# Designing a minibinder for a tRNA methyltransferase

The target is a tRNA (guanine-N(7)-)-methyltransferase from Bacillota, an enzyme that methylates a guanine in transfer RNA. The binding site spreads over several loops and neighbouring helices, mixing lysines and arginines with aromatic side chains.

Target sequence: MRLRNNPKAYDIMEENADFVILDPESHKGKYHQLFKENKPVFVEIGMGKGDFIYQNALKHPENNYIGIEKFPSVLAAAINKINKQEKLDNLKLMHYDALELLNVFEKGEIDHLFLNFSDPWPKKRHAKRRLTSPDFLNVYRQLLKKDGLIEFKTDNRGLFEYSLQSVTENHYHLDYVSLDLHNSPEAEDNIMTEYERKFSVNGPIYKMILSDTMEKNNG

The binder has 64 residues, arranged in five strands joined by loops.

Starting sequence: MEDYFIDEETKEYDGNTYNVYVFIEYDPEDDDTIIVIIVYNLNDDSIYYYYIYDDGDVYVYFIR

Backbone model:
């Protein structure tokens, strides 16, 4: 096994510090200061190439957006793609591990969470890596303000079935469920990922919207 | 959990240019190793992730 910095990806991040957050932990409790205006903060975990988060930021200037990607090379590709488009003052990106986001955000600092087409991790021994597993759900509960929502989309039936059980067992309410989003009334307001546009003809897209039912201790 | 960047290459194949990235993810609590290969096609902008498990199984994930 060989350790390397992946210097091309990190160089790209550093060259784009105007919208890439290079030290996420240094802004804890102060993320509103990174944006021109103090607006609700919407976060996408596993942003991929950034099409979804960029289109959201473009369509909804009333919100601030942060895209998070754990693979530096994927984030670098997203940065290069975003650089070919109009720069948006309400969009920032970061390279970070979502399980450690309590080092990045104060409790209740984010307003809304997106989980789009996350890796299904089909083997049982890897269930803890699913973004709807209990450890991740506990992190989201602490990050989100009271009444904050989680939106989850996938084309993977097994992951969706697991997620329905996991979120309800871990004290989330299912505010919305669709087993065929693109043929539902809600399709009109859906912002698609690039993957979603390309592959939704192959089968249904599943969606849920979640809210936390566990009473938070504000003491 | 430990993530290790292993390699980055640019390759030409069948008229396309690809960036290929290789990582290893290791979980010392479970002694669990996964090789992650990310293939970015510069011509059509697609990204595929290949997860190679220690038993040889391979799973493919698509662009987001």
């Amino acid at each position: 096994m060989r350790l390397r910095n992946n210097p091309k990806a990190y160089d790209i991040m550093e060259e784009n510090a105007d919208f890439v957050i290079l030290d996420p932990e240094s802004h804890k409790g102060k993320y509103h200061q990174l944006f021109k205006e103090n607006k609700p903060v919407f976060v996408e975990i596993g942003m991929g190439k950034g099409d979804f988060i960029y289109q959201n930021a473009l369509k909804h200037p009333e919100n601030n957006y942060i895209g998070i990607e754990k693979f530096p090379s994927v984030l670098a590709a997203a940065i290069n793609k975003i650089n070919k488009q109009e720069k948006l003052d309400n969009l920032k990106l970061m390279h970070y591990d979502a399980l450690e986001l309590l080092n990045v955000f104060e409790k209740g600092e984010i307003d809304h969470l997106f989980l789009n087409f996350s890796d299904p991790w089909p083997k049982k021994r890897h269930a803890k890596r699913r973004l709807t597993s209990p450890d991740f759900l506990n992190v989201y509960r602490q990050l989100l303000k009271k009444d904050g929502l989680i939106e989850f989309k996938t084309d993977n039936r097994g992951l969706f079935e697991y997620s329905l059980q996991s979120v309800t067992e871990n004290h989330y309410h299912l505010d919305y469920v669709s087993l065929d989003l693109h043929n539902s009334p809600e399709a009109e307001d859906n912002i698609m990922t690039e993957y979603e546009r390309k592959f939704s003809v192959n089968g249904p897209i599943y969606k849920m919207i979640l809210s936390d039912t566990m009473e938070k201790n504000n003491g | 959990m430990e993530d290790y960047f292993i390699d980055e290459e640019t390759k030409e194949y069948d008229g396309n240019t690809y960036n290929v990235y290789v990582f290893i993810e290791y979980d010392p609590e479970d002694d669990d190793t996964i090789i992650v290969i990310i293939v970015y096609n510069l011509n059509d902008d697609s990204i595929y992730y290949y997860y190679i498990y220690d038993d040889g199984d391979v799973y493919v994930y698509f662009i987001r």

Every structure and every effect on binding described here comes from computation, not experiment. Each mutant is built on the running best, initially the starting design, and compared with it. Mutations are always in the binder.

## 1. Phe23 to Tyr and Phe62 to Glu

After these two mutations, predicted binding is greatly improved. On strand 2, Tyr23 keeps the old ring's packing against target Phe71 and Pro72 and adds hydrogen bonds to target Ser73, including its backbone. On strand 5, Glu62 still lies against target Tyr195 and Phe199 but also forms a salt bridge with target Lys198. Each adds a polar partner without sacrificing packing, so either could explain the gain. Both are carried forward.

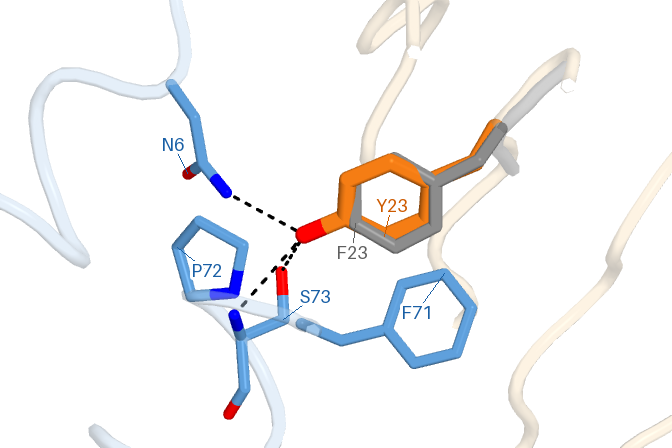
Phe23 to Tyr, with the old side chain gray, the new one orange, and target Asn6, Phe71, Pro72 and Ser73 blue. Here and below, any dashes link polar atoms that lie close in one sampled model; only those that persist from model to model count as bonds in the text.

## 2. Glu8 to Tyr and Ile63 to Lys

Given this pair, the mutant is expected to fall short of the running best. On strand 1, Glu8 forms a salt bridge with target Lys8, which the neutral tyrosine only grazes. Near the binder's end, Lys63 pairs with target Glu69 but loses the isoleucine's contact with target Lys49. The bridge from binder Asp32 to target Arg125 also goes, so the new charge pair may not repay the losses.

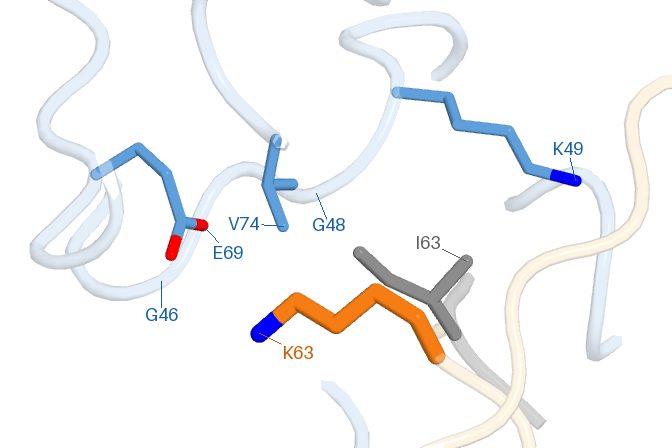
Ile63 to Lys, beside target Gly48, Lys49, Glu69 and Val74.

## 3. Asp7 to Tyr and Ile47 to Leu

Against the running best, this mutant likely ties on predicted binding. Neither side chain at position 7 holds a lasting contact with the target. On strand 4, Leu47 rests on target Lys49, as isoleucine does, and also reaches target Val74. An extra contact need not make a better design, and neither mutation is kept.

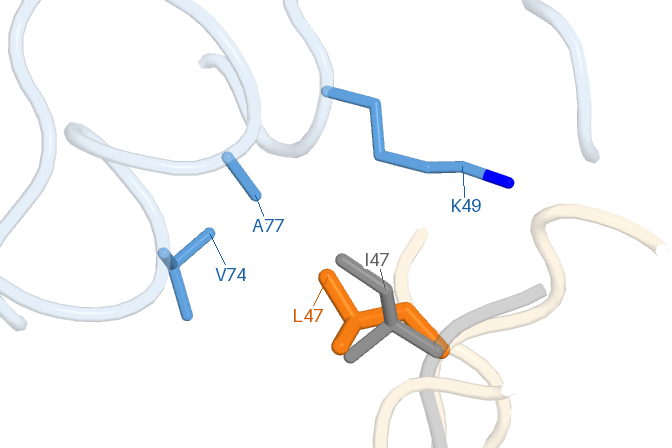
Ile47 to Leu, beside target Lys49, Val74 and Ala77.

## 4. Phe5 to Tyr

Predicted affinity declines from the running best with this mutation. Either ring on strand 1 lies against target Asn5 and Asn6, so the local contacts do not explain the result. Elsewhere, binder Tyr4 loses its packing with target Leu3, and binder Tyr23 with target Ser73. The added hydroxyl may disturb the nearby fit. Phe5 stays.

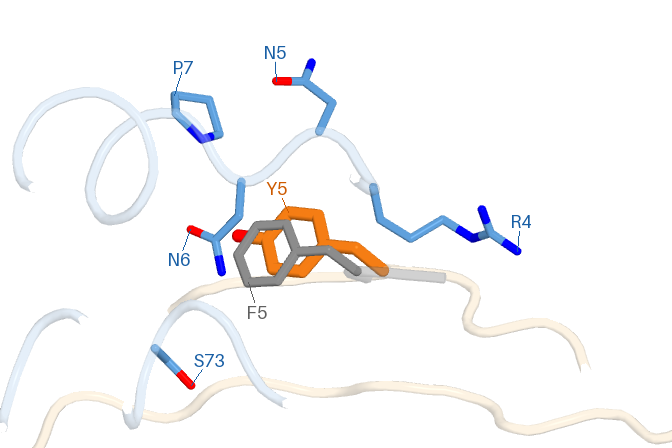
Phe5 to Tyr, with target Arg4, Asn5, Asn6 and Pro7.

## 5. Phe5 to Leu and Tyr49 to Ala

Binding after these mutations is predicted to be reduced. Leu5 only brushes target Asn5. On strand 4, alanine is too short to replace the Tyr49 ring against target Phe71 and Val74, and binder Ile38 also loses touch with that valine. Both mutations remove packing surface, so their costs cannot be separated. Neither is kept.

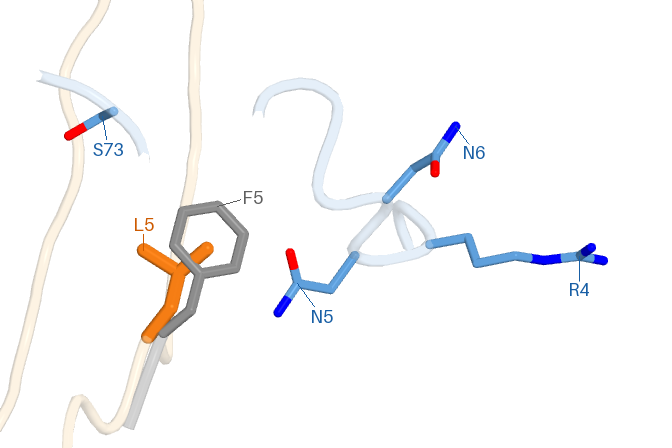
Phe5 to Leu, with target Arg4, Asn5, Asn6 and Ser73.

## 6. Phe5 to His and Ile34 to Glu

With these changes, the mutant is expected to fall far short of the running best. His5 makes no stable contact with the target. On strand 3, Glu34 gains a salt bridge to target Arg129 but gives up the isoleucine's packing against target Trp121. Two hydrophobic side chains have become polar, and the lost packing plausibly outweighs the new bridge.

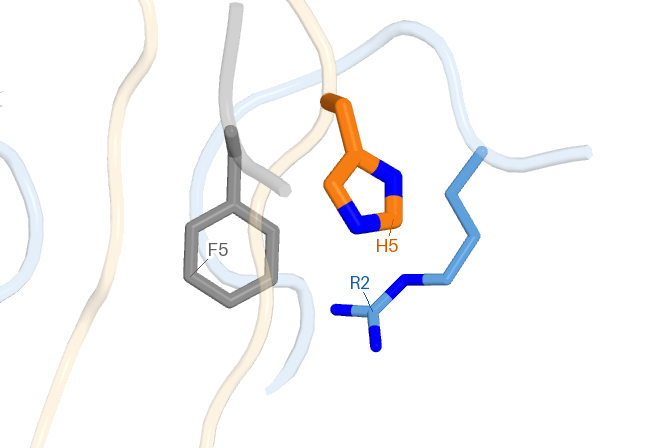
Phe5 to His, with the old binder laid onto the new pose and target Arg2 drawn.

## 7. Tyr48 to Trp and Arg64 to His

This pair likely wins on predicted binding against the running best. Tyr48 only skims target Phe199, and Trp48 finds no consistent partner. At the binder's tip, Arg64 forms a salt bridge with target Asp155 and a hydrogen bond to the backbone of target Phe117. His64 gives up both and settles among target Phe117, Tyr195 and Phe199. A compact ring may suit these aromatic surroundings, although this mutant does not isolate it. Both mutations are carried forward.

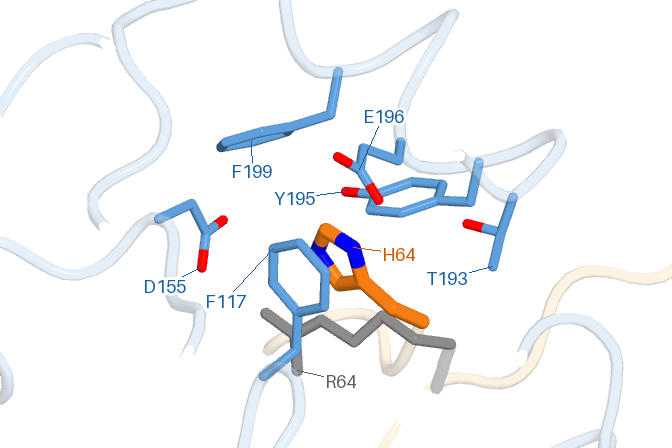
Arg64 to His, among target Phe117, Asp155, Tyr195 and Phe199.

## 8. Tyr53 to Glu

Computed affinity improves on the running best. Tyr53, on strand 4, leans against target Trp121, Lys123 and His126. Glutamate loses the tryptophan contact, keeps the other two, and forms salt bridges with target Lys123 and Arg125. Although binder Asp54 loses its own bridge to that arginine, an acid at position 53 appears to suit this basic loop better than a ring. Glu53 is kept.

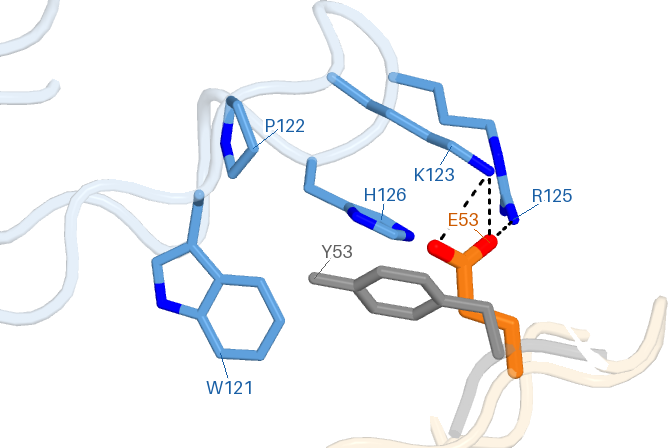
Tyr53 to Glu, beside target Trp121, Lys123, Arg125 and His126.

## 9. Glu8 to Tyr and Asp57 to Tyr

Modelled binding after these mutations is sharply reduced. In the running best, Glu8 now lies along target Lys8 and hydrogen-bonds to its backbone, whereas Tyr8 hardly meets it. On strand 5, Tyr57 touches target Lys123 but cannot reproduce the aspartate's salt bridge. Removing two acids that face lysines probably weakens the charge match, and both mutations are dropped.

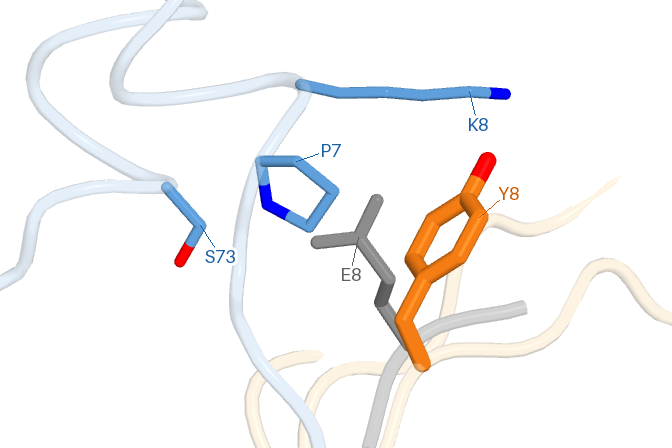
Glu8 to Tyr, with target Pro7, Lys8 and Ser73.

## 10. Asp27 to Pro

Given this mutation, the binder is expected to trail the running best. Asp27, on strand 2, pairs with target Lys128, while proline makes only glancing contact with target Arg129. Binder Asp32 also loses its bridge to that arginine. The missing charge is one plausible cause. Proline also restricts the backbone and lacks an amide hydrogen, which may unsettle the strand.

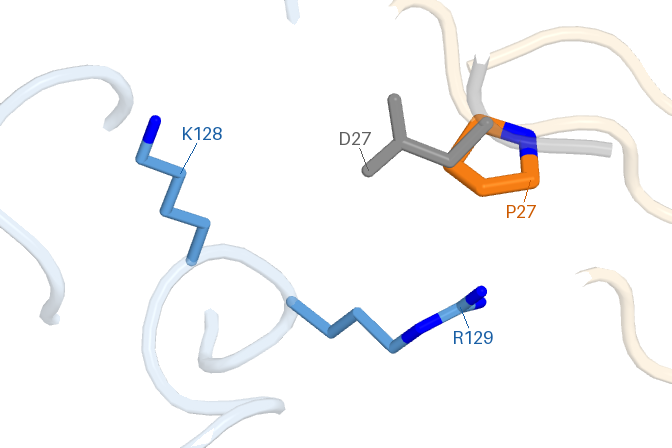
Asp27 to Pro, beside target Lys128 and Arg129.

## 11. Glu8 to Tyr and Tyr21 to Gln

Against the running best, this mutant likely loses heavily on predicted binding. Tyr8 again forfeits the hold on target Lys8. On strand 2, Gln21 keeps the tyrosine's contact with target Ser73 and adds hydrogen bonds to it and to target Asn6. However, binder Tyr23 loses its packing and backbone hydrogen bond with that serine, suggesting that one residue's new bonds can come at a neighbour's expense. Neither mutation is kept.

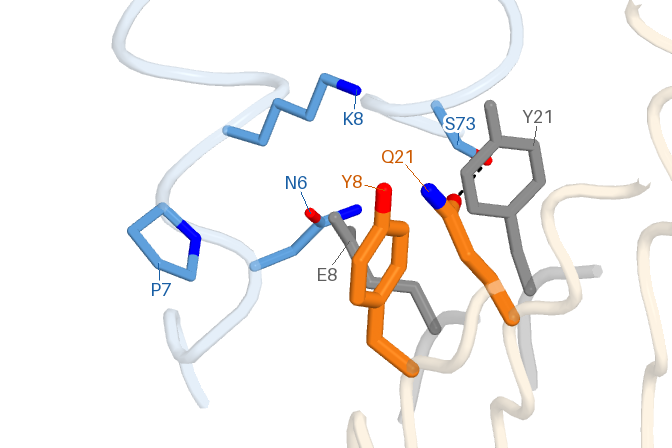
Glu8 to Tyr and Tyr21 to Gln, with target Asn6, Pro7, Lys8 and Ser73.

## 12. Phe5 to Leu and His64 to Arg

Predicted affinity declines steeply from the running best. Leu5 touches target Asn5 and Asn6 but misses target Pro7. In the current model, His64 hydrogen-bonds to the backbone of target Gly46 and Asn116 and rests against target Met47. Arginine loses these contacts while gaining a salt bridge to target Asp119. Histidine seems the closer fit, though Leu5 may share the blame.

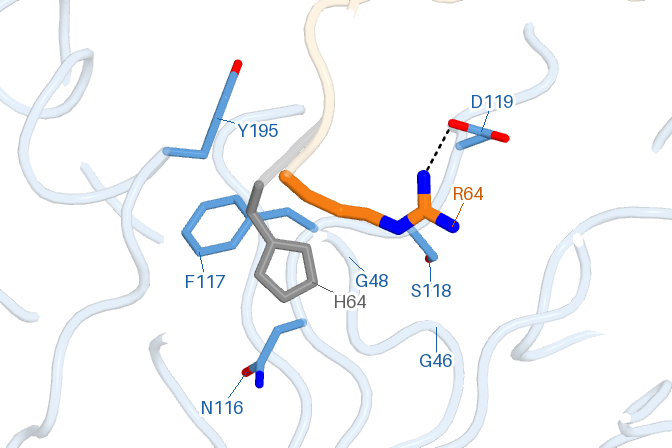
His64 to Arg, among target Gly46, Asn116, Phe117, Asp119 and Tyr195.

## 13. Asp3 to Leu

Binding after this mutation is predicted to improve. Asp3, on strand 1, scarcely reaches target Lys70, so its charge probably contributes little. Leucine instead sits against target Phe71, joining binder Tyr23, Val36, Ile38 and Tyr49 around that ring. Extending this hydrophobic cluster is a reasonable explanation, and Leu3 enters the running best.

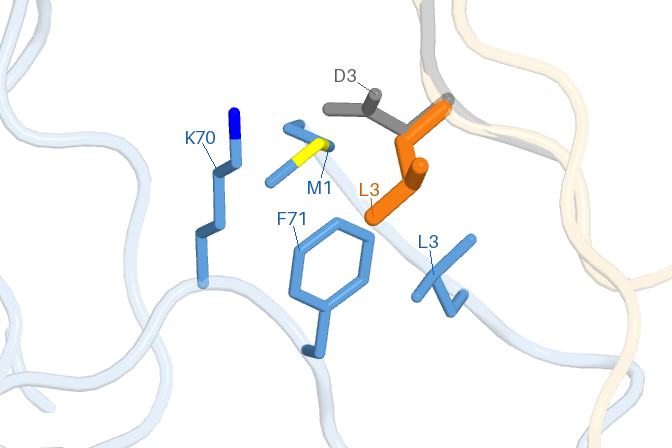
Asp3 to Leu, with target Met1, Leu3, Lys70 and Phe71.

## 14. Asp27 to His and Tyr40 to Phe

With this pair, the mutant is expected to bind less well than the running best. Phe40, on strand 3, keeps the contact with target Ala77 and adds target Val74. His27 lies against target Arg129 but loses the bridge to target Lys128, and binder Glu25 and Glu29 each lose a salt bridge too. Together with mutant 10, this suggests that position 27 needs its charge, although Phe40 is not tested alone. Neither is kept.

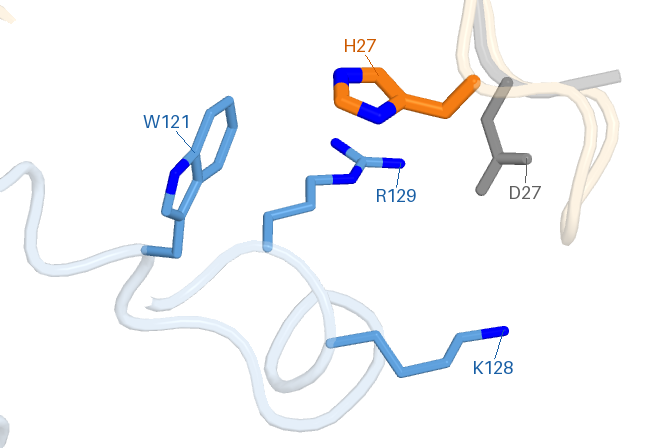
Asp27 to His, beside target Trp121, Lys128 and Arg129.

## 15. Tyr59 to Gln

This mutant likely ties with the running best on predicted binding. Tyr59, on strand 5, covers target Pro122 and Lys123, while glutamine retains only the proline contact. The ring therefore seems dispensable, but with nothing gained, Tyr59 stays.

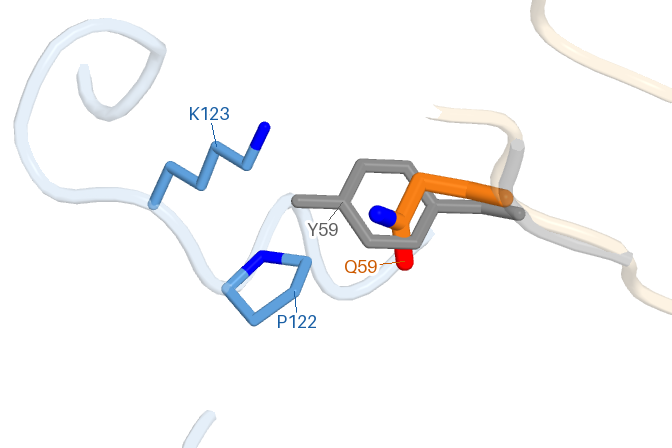
Tyr59 to Gln, beside target Pro122 and Lys123.

## 16. Met1 to Val and His64 to Arg

Computed affinity falls below that of the running best. Met1 stretches across target Lys128 and Arg129, whereas the shorter valine only grazes target Asp97 and Arg129. Arg64 again exchanges the histidine's backbone hydrogen bonds for a bridge to target Asp119. The repeated loss supports histidine here, though a second mutation accompanies the arginine each time. Both changes are dropped.

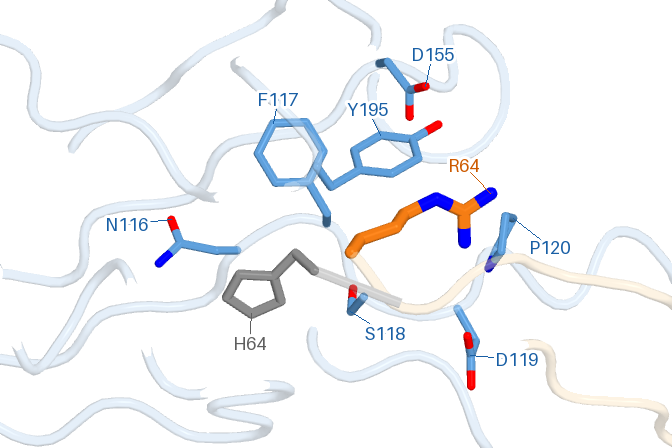
His64 to Arg, with target Asn116, Phe117, Asp119 and Tyr195.

## 17. Asp57 to Gln

Predicted binding after this mutation is essentially unchanged. Glutamine replaces the salt bridge to target Lys123 with a hydrogen bond. A neutral polar partner may suffice because binder Glu53 and Asp55 still pair with that lysine. Asp57 stays.

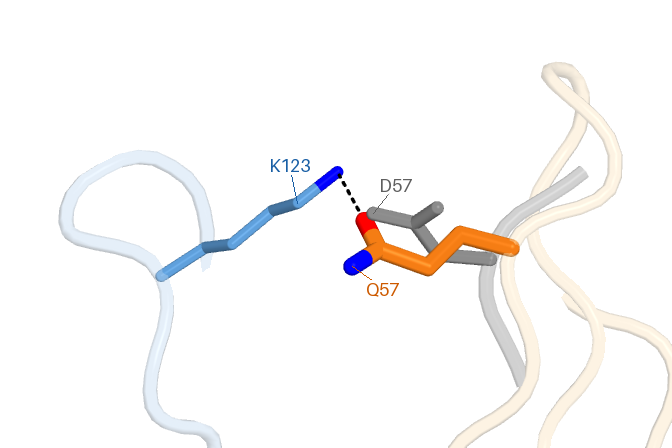
Asp57 to Gln, beside target Lys123.

## What this target wants from a binder

The best design overall is mutant 13, which carries Asp3 to Leu, Phe23 to Tyr, Tyr48 to Trp, Tyr53 to Glu, Phe62 to Glu and Arg64 to His. It is predicted to bind far better than the start, and its interface is modelled with confidence.

Final sequence: MELYFIDEETKEYDGNTYNVYVYIEYDPEDDDTIIVIIVYNLNDDSIWYYYIEDDGDVYVYEIH

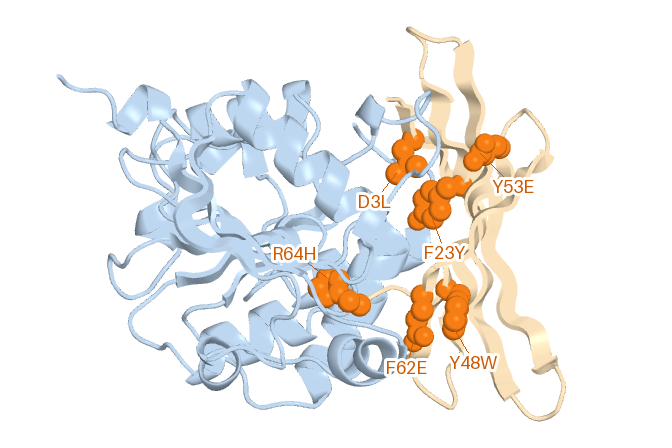
The whole final complex, with the target pale blue, the binder pale orange, and side chains that differ from the start as orange spheres.

The predictions favor hydrophobic cover for target Phe71 and Val74, supplied by binder Leu3, Tyr23, Val36, Ile38 and Tyr49, with Tyr23 also hydrogen-bonding to target Ser73. Binder Ile34 and Tyr51 pack against target Trp121.

They also favor acids facing the target's basic stretch from Lys123 to Arg129, at binder positions 25, 27, 29, 30, 32, 53 and 55. At the binder's far end, the preferred arrangement has Glu62 paired with target Lys198 and a compact His64 reaching the target backbone. Of the retained mutations, only Leu3 and Glu53 show their benefit in isolation. Positions 57 and 59 each tolerate glutamine.

The predictions argue against replacing Phe5, even with tyrosine, and against removing the acid at position 27. On the weaker evidence of paired mutations, they also disfavor tyrosine at 8, glutamate at 34, alanine at 49 and arginine at 64. Across this series, new salt bridges tend to fare best when the side chain also stays well packed against the target.